The target is a DUF2606 domain-containing protein from Laceyella.

Target sequence: MRILAGILACFILAGCAHEESKQPKLSPVTIRVLDQEGKPVSRIAVGIEAVIPEEERDSVGAIPKAGLTNENGEIKDQLVPGKKYIIQLGSKKKEVVITDKPMIVELTK

Starting nanobody, numbered sequentially along the chain: QLQLVESGGGLVQAGGSMRLSCAASRNIRFFSMGWHRQAPGKQRELVAKIFDGSAAYADSVKGRFTISRDNTKNTVYLQMNSLKVEDTAVYYCAAVDFSSDAEYWGQGTQVTVSS

Backbone model:
């Protein structure tokens, strides 16, 4: 009943039925972590967080998703082109704007 | 799957303190964790987050709330000090997993701050 009530409310508001129905296109991003000698660093935690719009911005942002680099020192993701992200390694943060082409973001341990 | 269970909520007077706990069903070392709240008639908002020992806070709670994590107990805490009536809300623990883009949510715990 709760699911049907939610759907009914959306249909009554015709605007909901005409909202953008497609998922945003995503672009492949590889995050690569190297040490100071340029060697891959495996099994290190990396966080990825979308930067919220300036007019809605609060200093806390969003909860970053986190994962470990693989044996090649890499994490692979799909991110929204044109959107700014913060990529975090421990206390280090790097802002990046994702392009519509596959990209590599390098971080140094 | 990750299950999150909040506890520690209740009634507290303005100016008081309260600590919330979020017990996780498995190791949380590789998760980013946070606390959201939803006041009546308001949208849910993030108030604190923690990743790899680094924490950040919403402006409205900065200096009053502290998030911490005990990986040996798979538990995240929210210490809330100098509570205000405006802090009245259901508080939700959340975790974000990189590999699946999944968000995991607890069922929430009510915090009521009386004047």
């Amino acid at each position: 009943m709760r699911i049907l009530a939610g759907i009914l409310a959306c249909f009554i508001l015709a605007g909901c039925a005409h909202e953008e129905s497609k998922q945003p296109k995503l672009s492949p991003v590889t995050i690569r972590v190297l040490d100071q000698e340029g060697k891959p660093v495996s099994r290190i935690a990396v966080g990825i967080e979308a930067v919220i719009p300036e007019e809605e911005r609060d200093s806390v942002g969003a909860i970053p998703k986190a994962g470990l680099t693989n044996e090649n020192g890499e994490i692979k993701d799909q991110l929204v082109p044109g959107k700014k992200y913060i990529i975090q390694l421990g206390s280090k943060k790097k802002e990046v704007v994702i392009t519509d082409k596959p990209m590599i973001v390098e971080l140094t341990k | 799957q990750l299950q999150l269970v909040e506890s520690g909520g209740g009634l507290v007077q303005a100016g008081g303190s309260m600590r919330l706990s979020c017990a996780a069903s498995r190791n949380i070392r590789f998760f980013s964790m946070g606390w959201h709240r939803q006041a009546p008639g308001k949208q849910r908002e993030l108030v604190a987050k923690i990743f790899d020992g680094s924490a950040a806070y919403a402006d409205s709670v900065k200096g009053r709330f502290t998030i911490s994590r005990d990986n040996t107990k798979n538990t995240v805490y929210l210490q809330m000090n100098s509570l205000k009536v405006e802090d009245t809300a259901v508080y939700y623990c959340a975790a974000v997993d990189f590999s699946s883009d999944a968000e995991y949510w607890g069922q929430g715990t009510q915090v009521t701050v009386s004047s």

All structures and changes in binding described here are predictions, not measurements.

## Variant 1: Y57W+F98G

Y57W+F98G is predicted to bind far worse than the starting nanobody, which remains the working design. The variant has no reliable modelled pose. In the starting complex, Tyr57 in CDR2 only grazes the target, whereas Phe98 in CDR3 lies across target Ile48, Lys65, Ala66, Gly67, Ile75 and Asp77. Stripping the ring from this strand surface is the likelier cause, although the two substitutions cannot be separated.

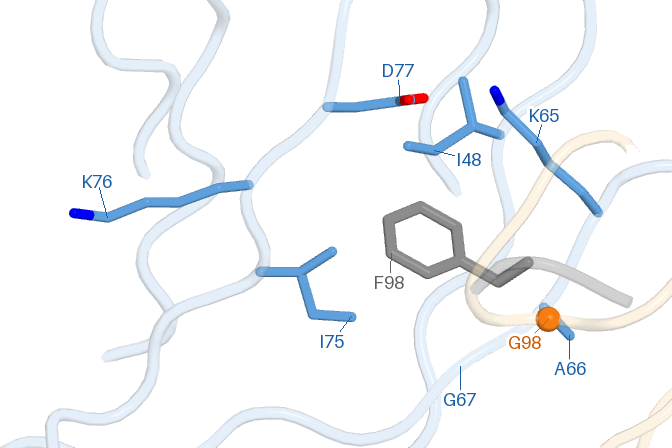
F98G, overlaid on the earlier pose, with the old side chain gray, the new residue orange and target residues, including Ile48, Ala66 and Ile75, blue. In every panel, a dashed line is a polar contact in that particular model; the text follows the consensus of the predictions, so the two can differ.

## Variant 2: S32G+G53D

The calculation favors S32G+G53D, and it becomes the working design. Ser32 in CDR1 sits against target Pro64 and hydrogen-bonds to its backbone; glycine gives up that bond and only brushes target Ile63, Pro64 and Ala66. Binder position 53 has no persistent contact before or after. The contacts do not explain the gain, and either substitution could be responsible.

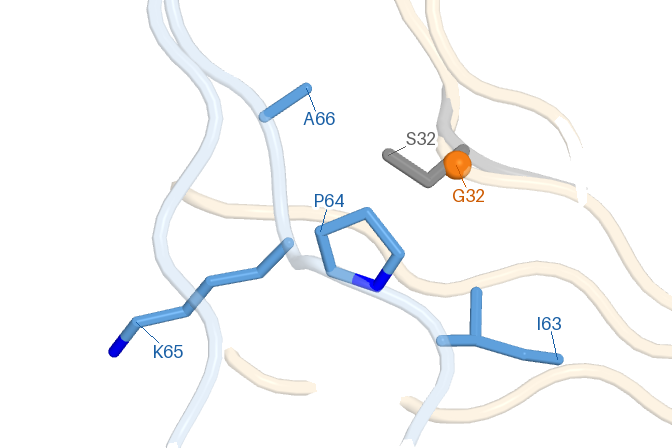
S32G beside target Ile63, Pro64, Lys65 and Ala66.

## Variant 3: F98P

F98P is expected to be a weaker binder and is dropped. Of the broad patch that the phenylalanine covers, proline reaches only target Ala66, and binder Ala58 also loses its contact with target Val60. This single substitution suggests that being nonpolar is not enough at position 98: the reach of the ring probably matters, though proline may also constrain the loop.

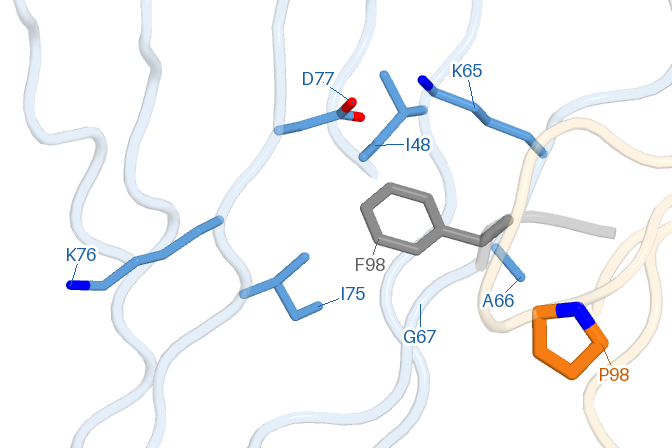
F98P with target Ile48, Lys65 to Gly67 and Ile75 to Asp77.

## Variant 4: G32L

G32L is predicted to destabilize the complex severely, so the working design keeps its glycine. Gly32 lies close to target Ile63, Pro64 and Ala66, and with leucine there no convincing complex emerges. The natural inference is that the gap is too narrow for a bulky side chain.

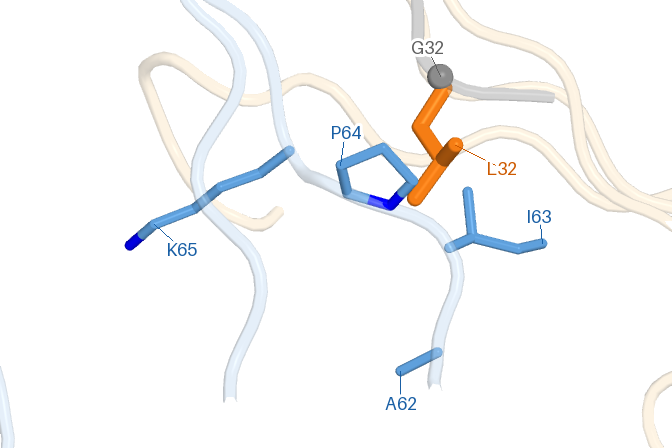
G32L, superimposed on the earlier pose, next to target Ala62 to Lys65.

## Variant 5: G32S+D52A+S100G

G32S+D52A+S100G is disfavored by the calculation and set aside. Ser32 recovers its hydrogen bond to the backbone of target Pro64, Ala52 in CDR2 settles against target Gly90, and position 100 in CDR3 still has no lasting contact. Elsewhere, binder Lys49 gains contact with target Ala62, but Phe51 loses target Pro64 and Phe98 loses target Asp77. Even serine may be large enough to shift those rings, though the other substitutions leave that uncertain.

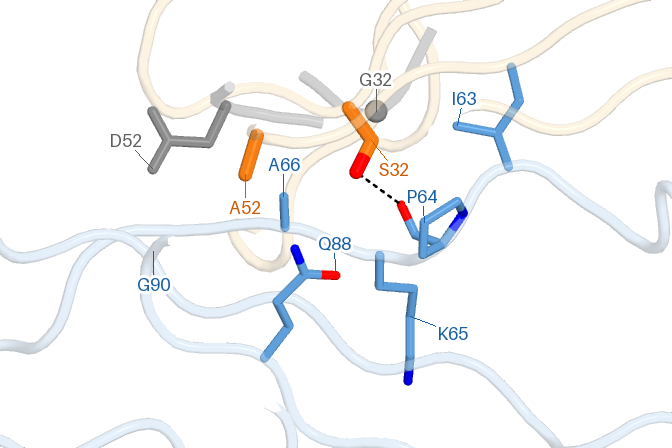
G32S and D52A with target Ile63 to Ala66, Gln88 and Gly90.

## Variant 6: G32I

With G32I, the nanobody is expected to be a much weaker binder, and Gly32 stays. The glycine's light contacts around target Pro64 give way to a complex that cannot be modelled with confidence. Isoleucine and leucine branch differently yet fare alike, which points to volume as the problem.

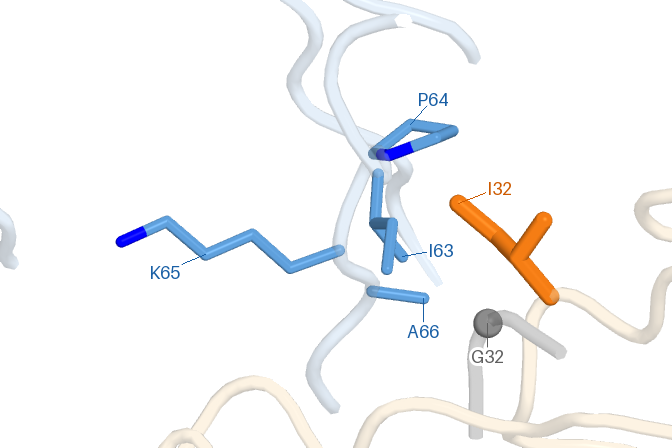
G32I alongside target Ile63 to Ala66.

## Variant 7: E103Y

E103Y is predicted to bind better and is carried forward. Glu103 in CDR3 has no stable partner, whereas tyrosine rests against target Ile63 and hydrogen-bonds to its backbone. Binder Val96 also gains a main-chain hydrogen bond with target Ala66. An aromatic ring suits the nonpolar side chain of this loop isoleucine much better than a carboxylate does, which plausibly accounts for the gain.

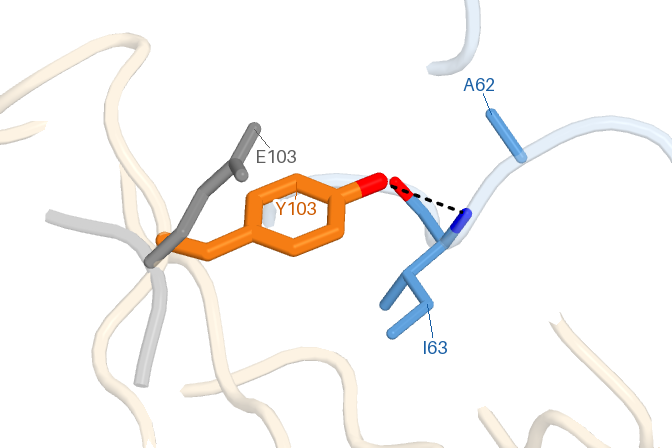
E103Y near target Ala62 and Ile63.

## Variant 8: G32L+K49Y+D101Y

The calculation strongly disfavors G32L+K49Y+D101Y, and the working design is unchanged. No dependable pose is found. The substitutions remove the salt bridges from binder Lys49 to target Glu49 and from binder Asp101 to target Lys65, along with the amine that bonds to the backbone of target Val60 and Ala62. These losses look costly, but G32L is very damaging by itself, so we learn little about the other two positions.

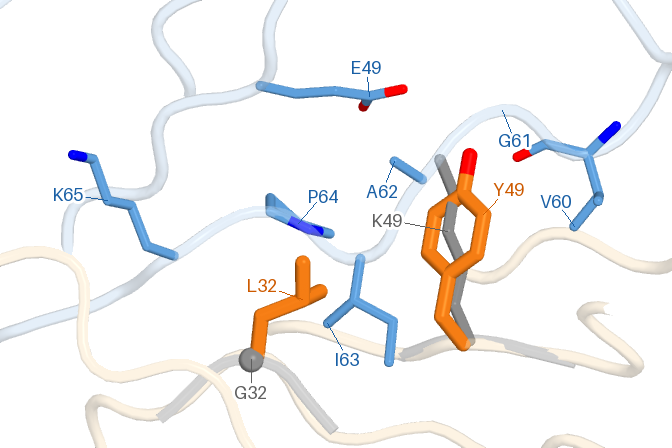
K49Y and G32L, placed on the earlier pose, with target Glu49 and Val60 to Lys65.

## Variant 9: V96K

V96K is predicted to stabilize the complex and joins the working design. Like valine, the lysine in CDR3 lies against target Lys65 and makes a main-chain hydrogen bond with target Ala66. In this model it loses target Ile63, while binder Phe51 loses target Pro64. Lysine's aliphatic stem can stand in for a hydrophobic side chain, but nothing in these contacts explains why it does better.

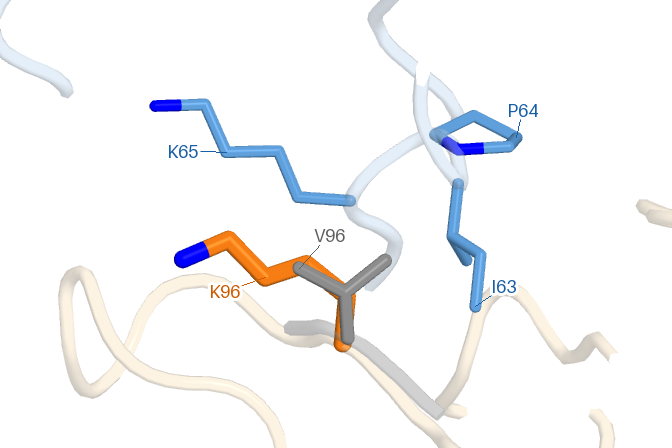
V96K with target Ile63, Pro64 and Lys65.

## Variant 10: D52A+Y57I+D97L

D52A+Y57I+D97L is predicted to bind worse and is not kept. Ala52 closes on target Gly90, while binder positions 57 and 97 remain marginal contacts. Binder Phe51 and Ala58 regain target Pro64 and Val60, respectively, and the main-chain bond to target Ala66 moves from Lys96 to Phe98. That switch hints at a shift in CDR3, perhaps from D97L, that outweighs the added packing.

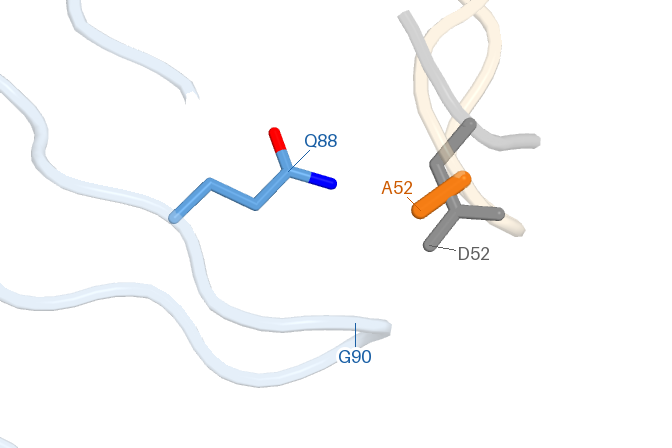
D52A beside target Gln88 and Gly90.

## Variant 11: D52A+A56G

D52A+A56G is predicted to bind about as well as the working design, which is retained. Both CDR2 positions are peripheral before and after, with 52 skimming target Gln88 and Gly90 and 56 skimming target Val60. Binder Phe51 picks up target Pro64 and Ser54 gains a hydrogen bond to target Lys93, without a net benefit. Unless the substitutions offset each other, neither side chain matters much here.

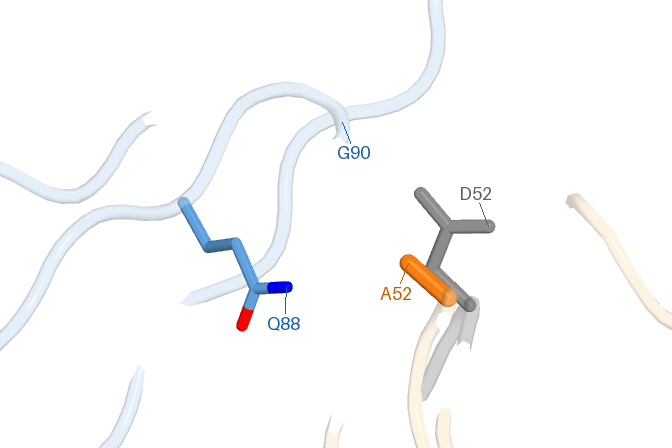
D52A with target Gln88 and Gly90 in view.

## Variant 12: F31W+D52E+Y103W

F31W+D52E+Y103W is expected to be a far weaker binder and is discarded. Trp31, like the phenylalanine, hardly reaches target Ala66, and position 52 trades faint contact with target Gln88 and Gly90 for faint contact with Ala45. Trp103 still covers target Ile63 but lacks the tyrosine's hydrogen bond, and binder Lys96 loses its bond to target Ala66. Contact between binder Phe30 and target Ala45 and a regained salt bridge from binder Asp101 to target Lys65 do not compensate. The larger side chains may disturb the fit, but the contacts only partly explain so large a drop.

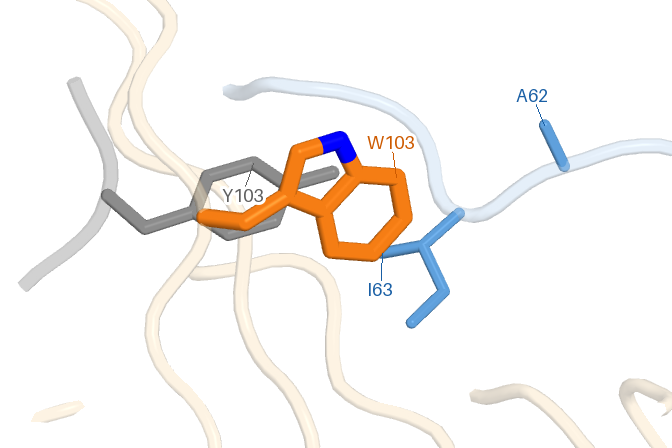
Y103W next to target Ala62 and Ile63.

## Variant 13: R29E+A56G+S100G

R29E+A56G+S100G is favored by the calculation and becomes the working design. Arg29 in CDR1 sits at the fringe of target Arg43, Ala45 and Leu68, whereas glutamate only brushes Ala45. Neither new glycine changes the contacts at its own position. Binder Phe30 gains a main-chain hydrogen bond with target Gly67, and Phe51 and Asp52 settle against target Pro64 and Gly90, although Tyr103 loses its hydrogen bond. Relieving repulsion between the arginines may let CDR1 approach the target strand, but the glycines could also contribute.

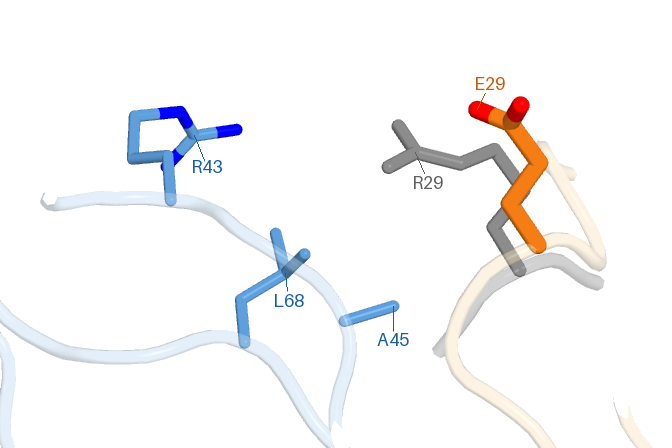
R29E with target Arg43, Ala45 and Leu68.

## Variant 14: F51W+D53H

F51W+D53H is predicted to destabilize the complex, and neither substitution is adopted. Tryptophan covers the same target residues as Phe51: Ala45, Val46, Gly47, Pro64, Ala66 and Gln88. Binder Asp53 by now hydrogen-bonds to target Gln88, a bond that histidine does not keep, and Asp52 slips off target Gly90. The larger ring thus finds no new partners while its CDR2 neighbors lose theirs, and either substitution could be the cause.

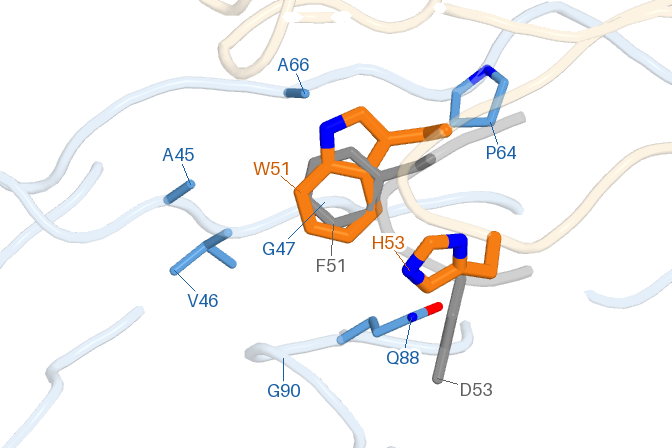
F51W and D53H with target Ala45 to Gly47, Pro64, Ala66, Gln88 and Gly90.

## Variant 15: F51G+Y57F+Y103G

F51G+Y57F+Y103G is predicted to bind much worse, leaving the working design as it is. The variant cannot be placed reliably on the target. It lacks both the Phe51 ring over the target's Ala45 to Gly47 strand and the Tyr103 ring against target Ile63. These losses probably matter more than the conservative change at position 57, which scarcely meets target Val60.

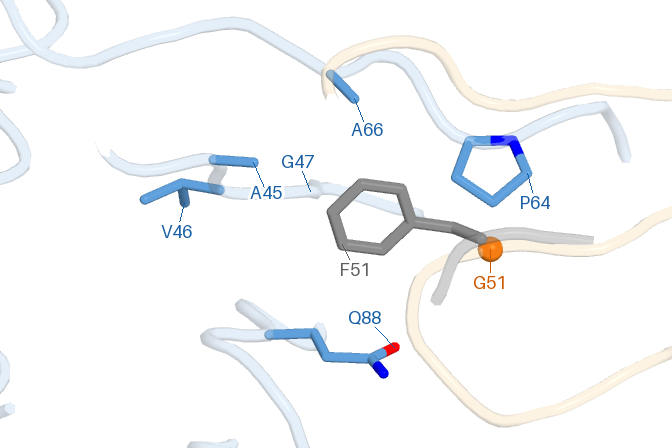
F51G, overlaid on the earlier pose, with target Ala45 to Gly47, Pro64, Ala66 and Gln88.

## Variant 16: G32V+F51Y

G32V+F51Y is heavily disfavored by the calculation and is not carried forward. Again there is no trustworthy pose. Valine puts a branched side chain where Gly32 approaches target Pro64, so the crowding inferred for leucine and isoleucine may be explanation enough. Tyr51 would also bring a hydroxyl to a largely nonpolar patch, but its effect is not isolated.

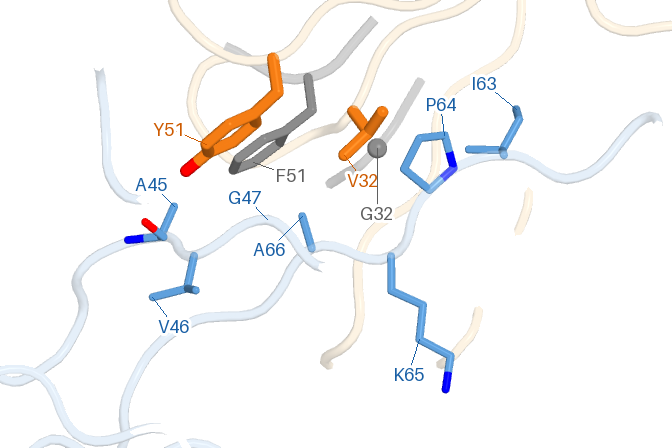
F51Y and G32V with target Ala45 to Gly47 and Ile63 to Ala66.

## The resulting design

The best design is variant 13, which carries R29E+S32G+G53D+A56G+V96K+S100G+E103Y relative to the start. It is predicted to bind far better than the starting nanobody, and its interface is modelled with confidence.

Final sequence: QLQLVESGGGLVQAGGSMRLSCAASRNIEFFGMGWHRQAPGKQRELVAKIFDDSAGYADSVKGRFTISRDNTKNTVYLQMNSLKVEDTAVYYCAAKDFSGDAYYWGQGTQVTVSS

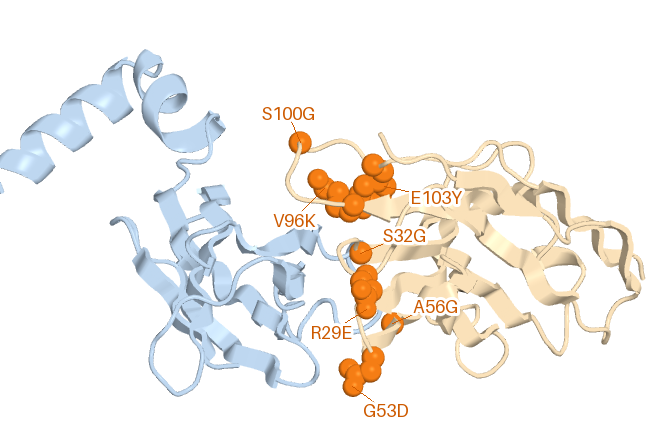
The whole final complex, with the target pale blue, the binder pale orange and the side chains that differ from the start as orange spheres.

## What this target wants

The predictions favor aromatic side chains laid over the target's strands: Phe51 on the small residues from Ala45 to Gly47, Phe98 across the Ile48, Ala66 and Ile75 patch, and Phe30 on Leu68. Main-chain hydrogen bonds from binder Phe30 and Lys96 to target Gly67 and Ala66 accompany this packing.

Along the target loop from Val60 to Pro64, the models place binder His36, Leu46 and Tyr103 around Ile63, while binder Lys49 bonds to the loop backbone and pairs with target Glu49. Single substitutions support tyrosine over glutamate at 103 and lysine over valine at 96. Support is less direct for binder Glu29 near the target's Arg43 region, and for small polar residues at 53 and 54 facing target Gln88 and Lys93.

Above all, the predictions favor leaving room at binder position 32, with glycine in the best design and every leucine, isoleucine or valine variant faring far worse. They also argue against removing the Phe98 ring and, less certainly because those substitutions never come alone, against replacing Phe51.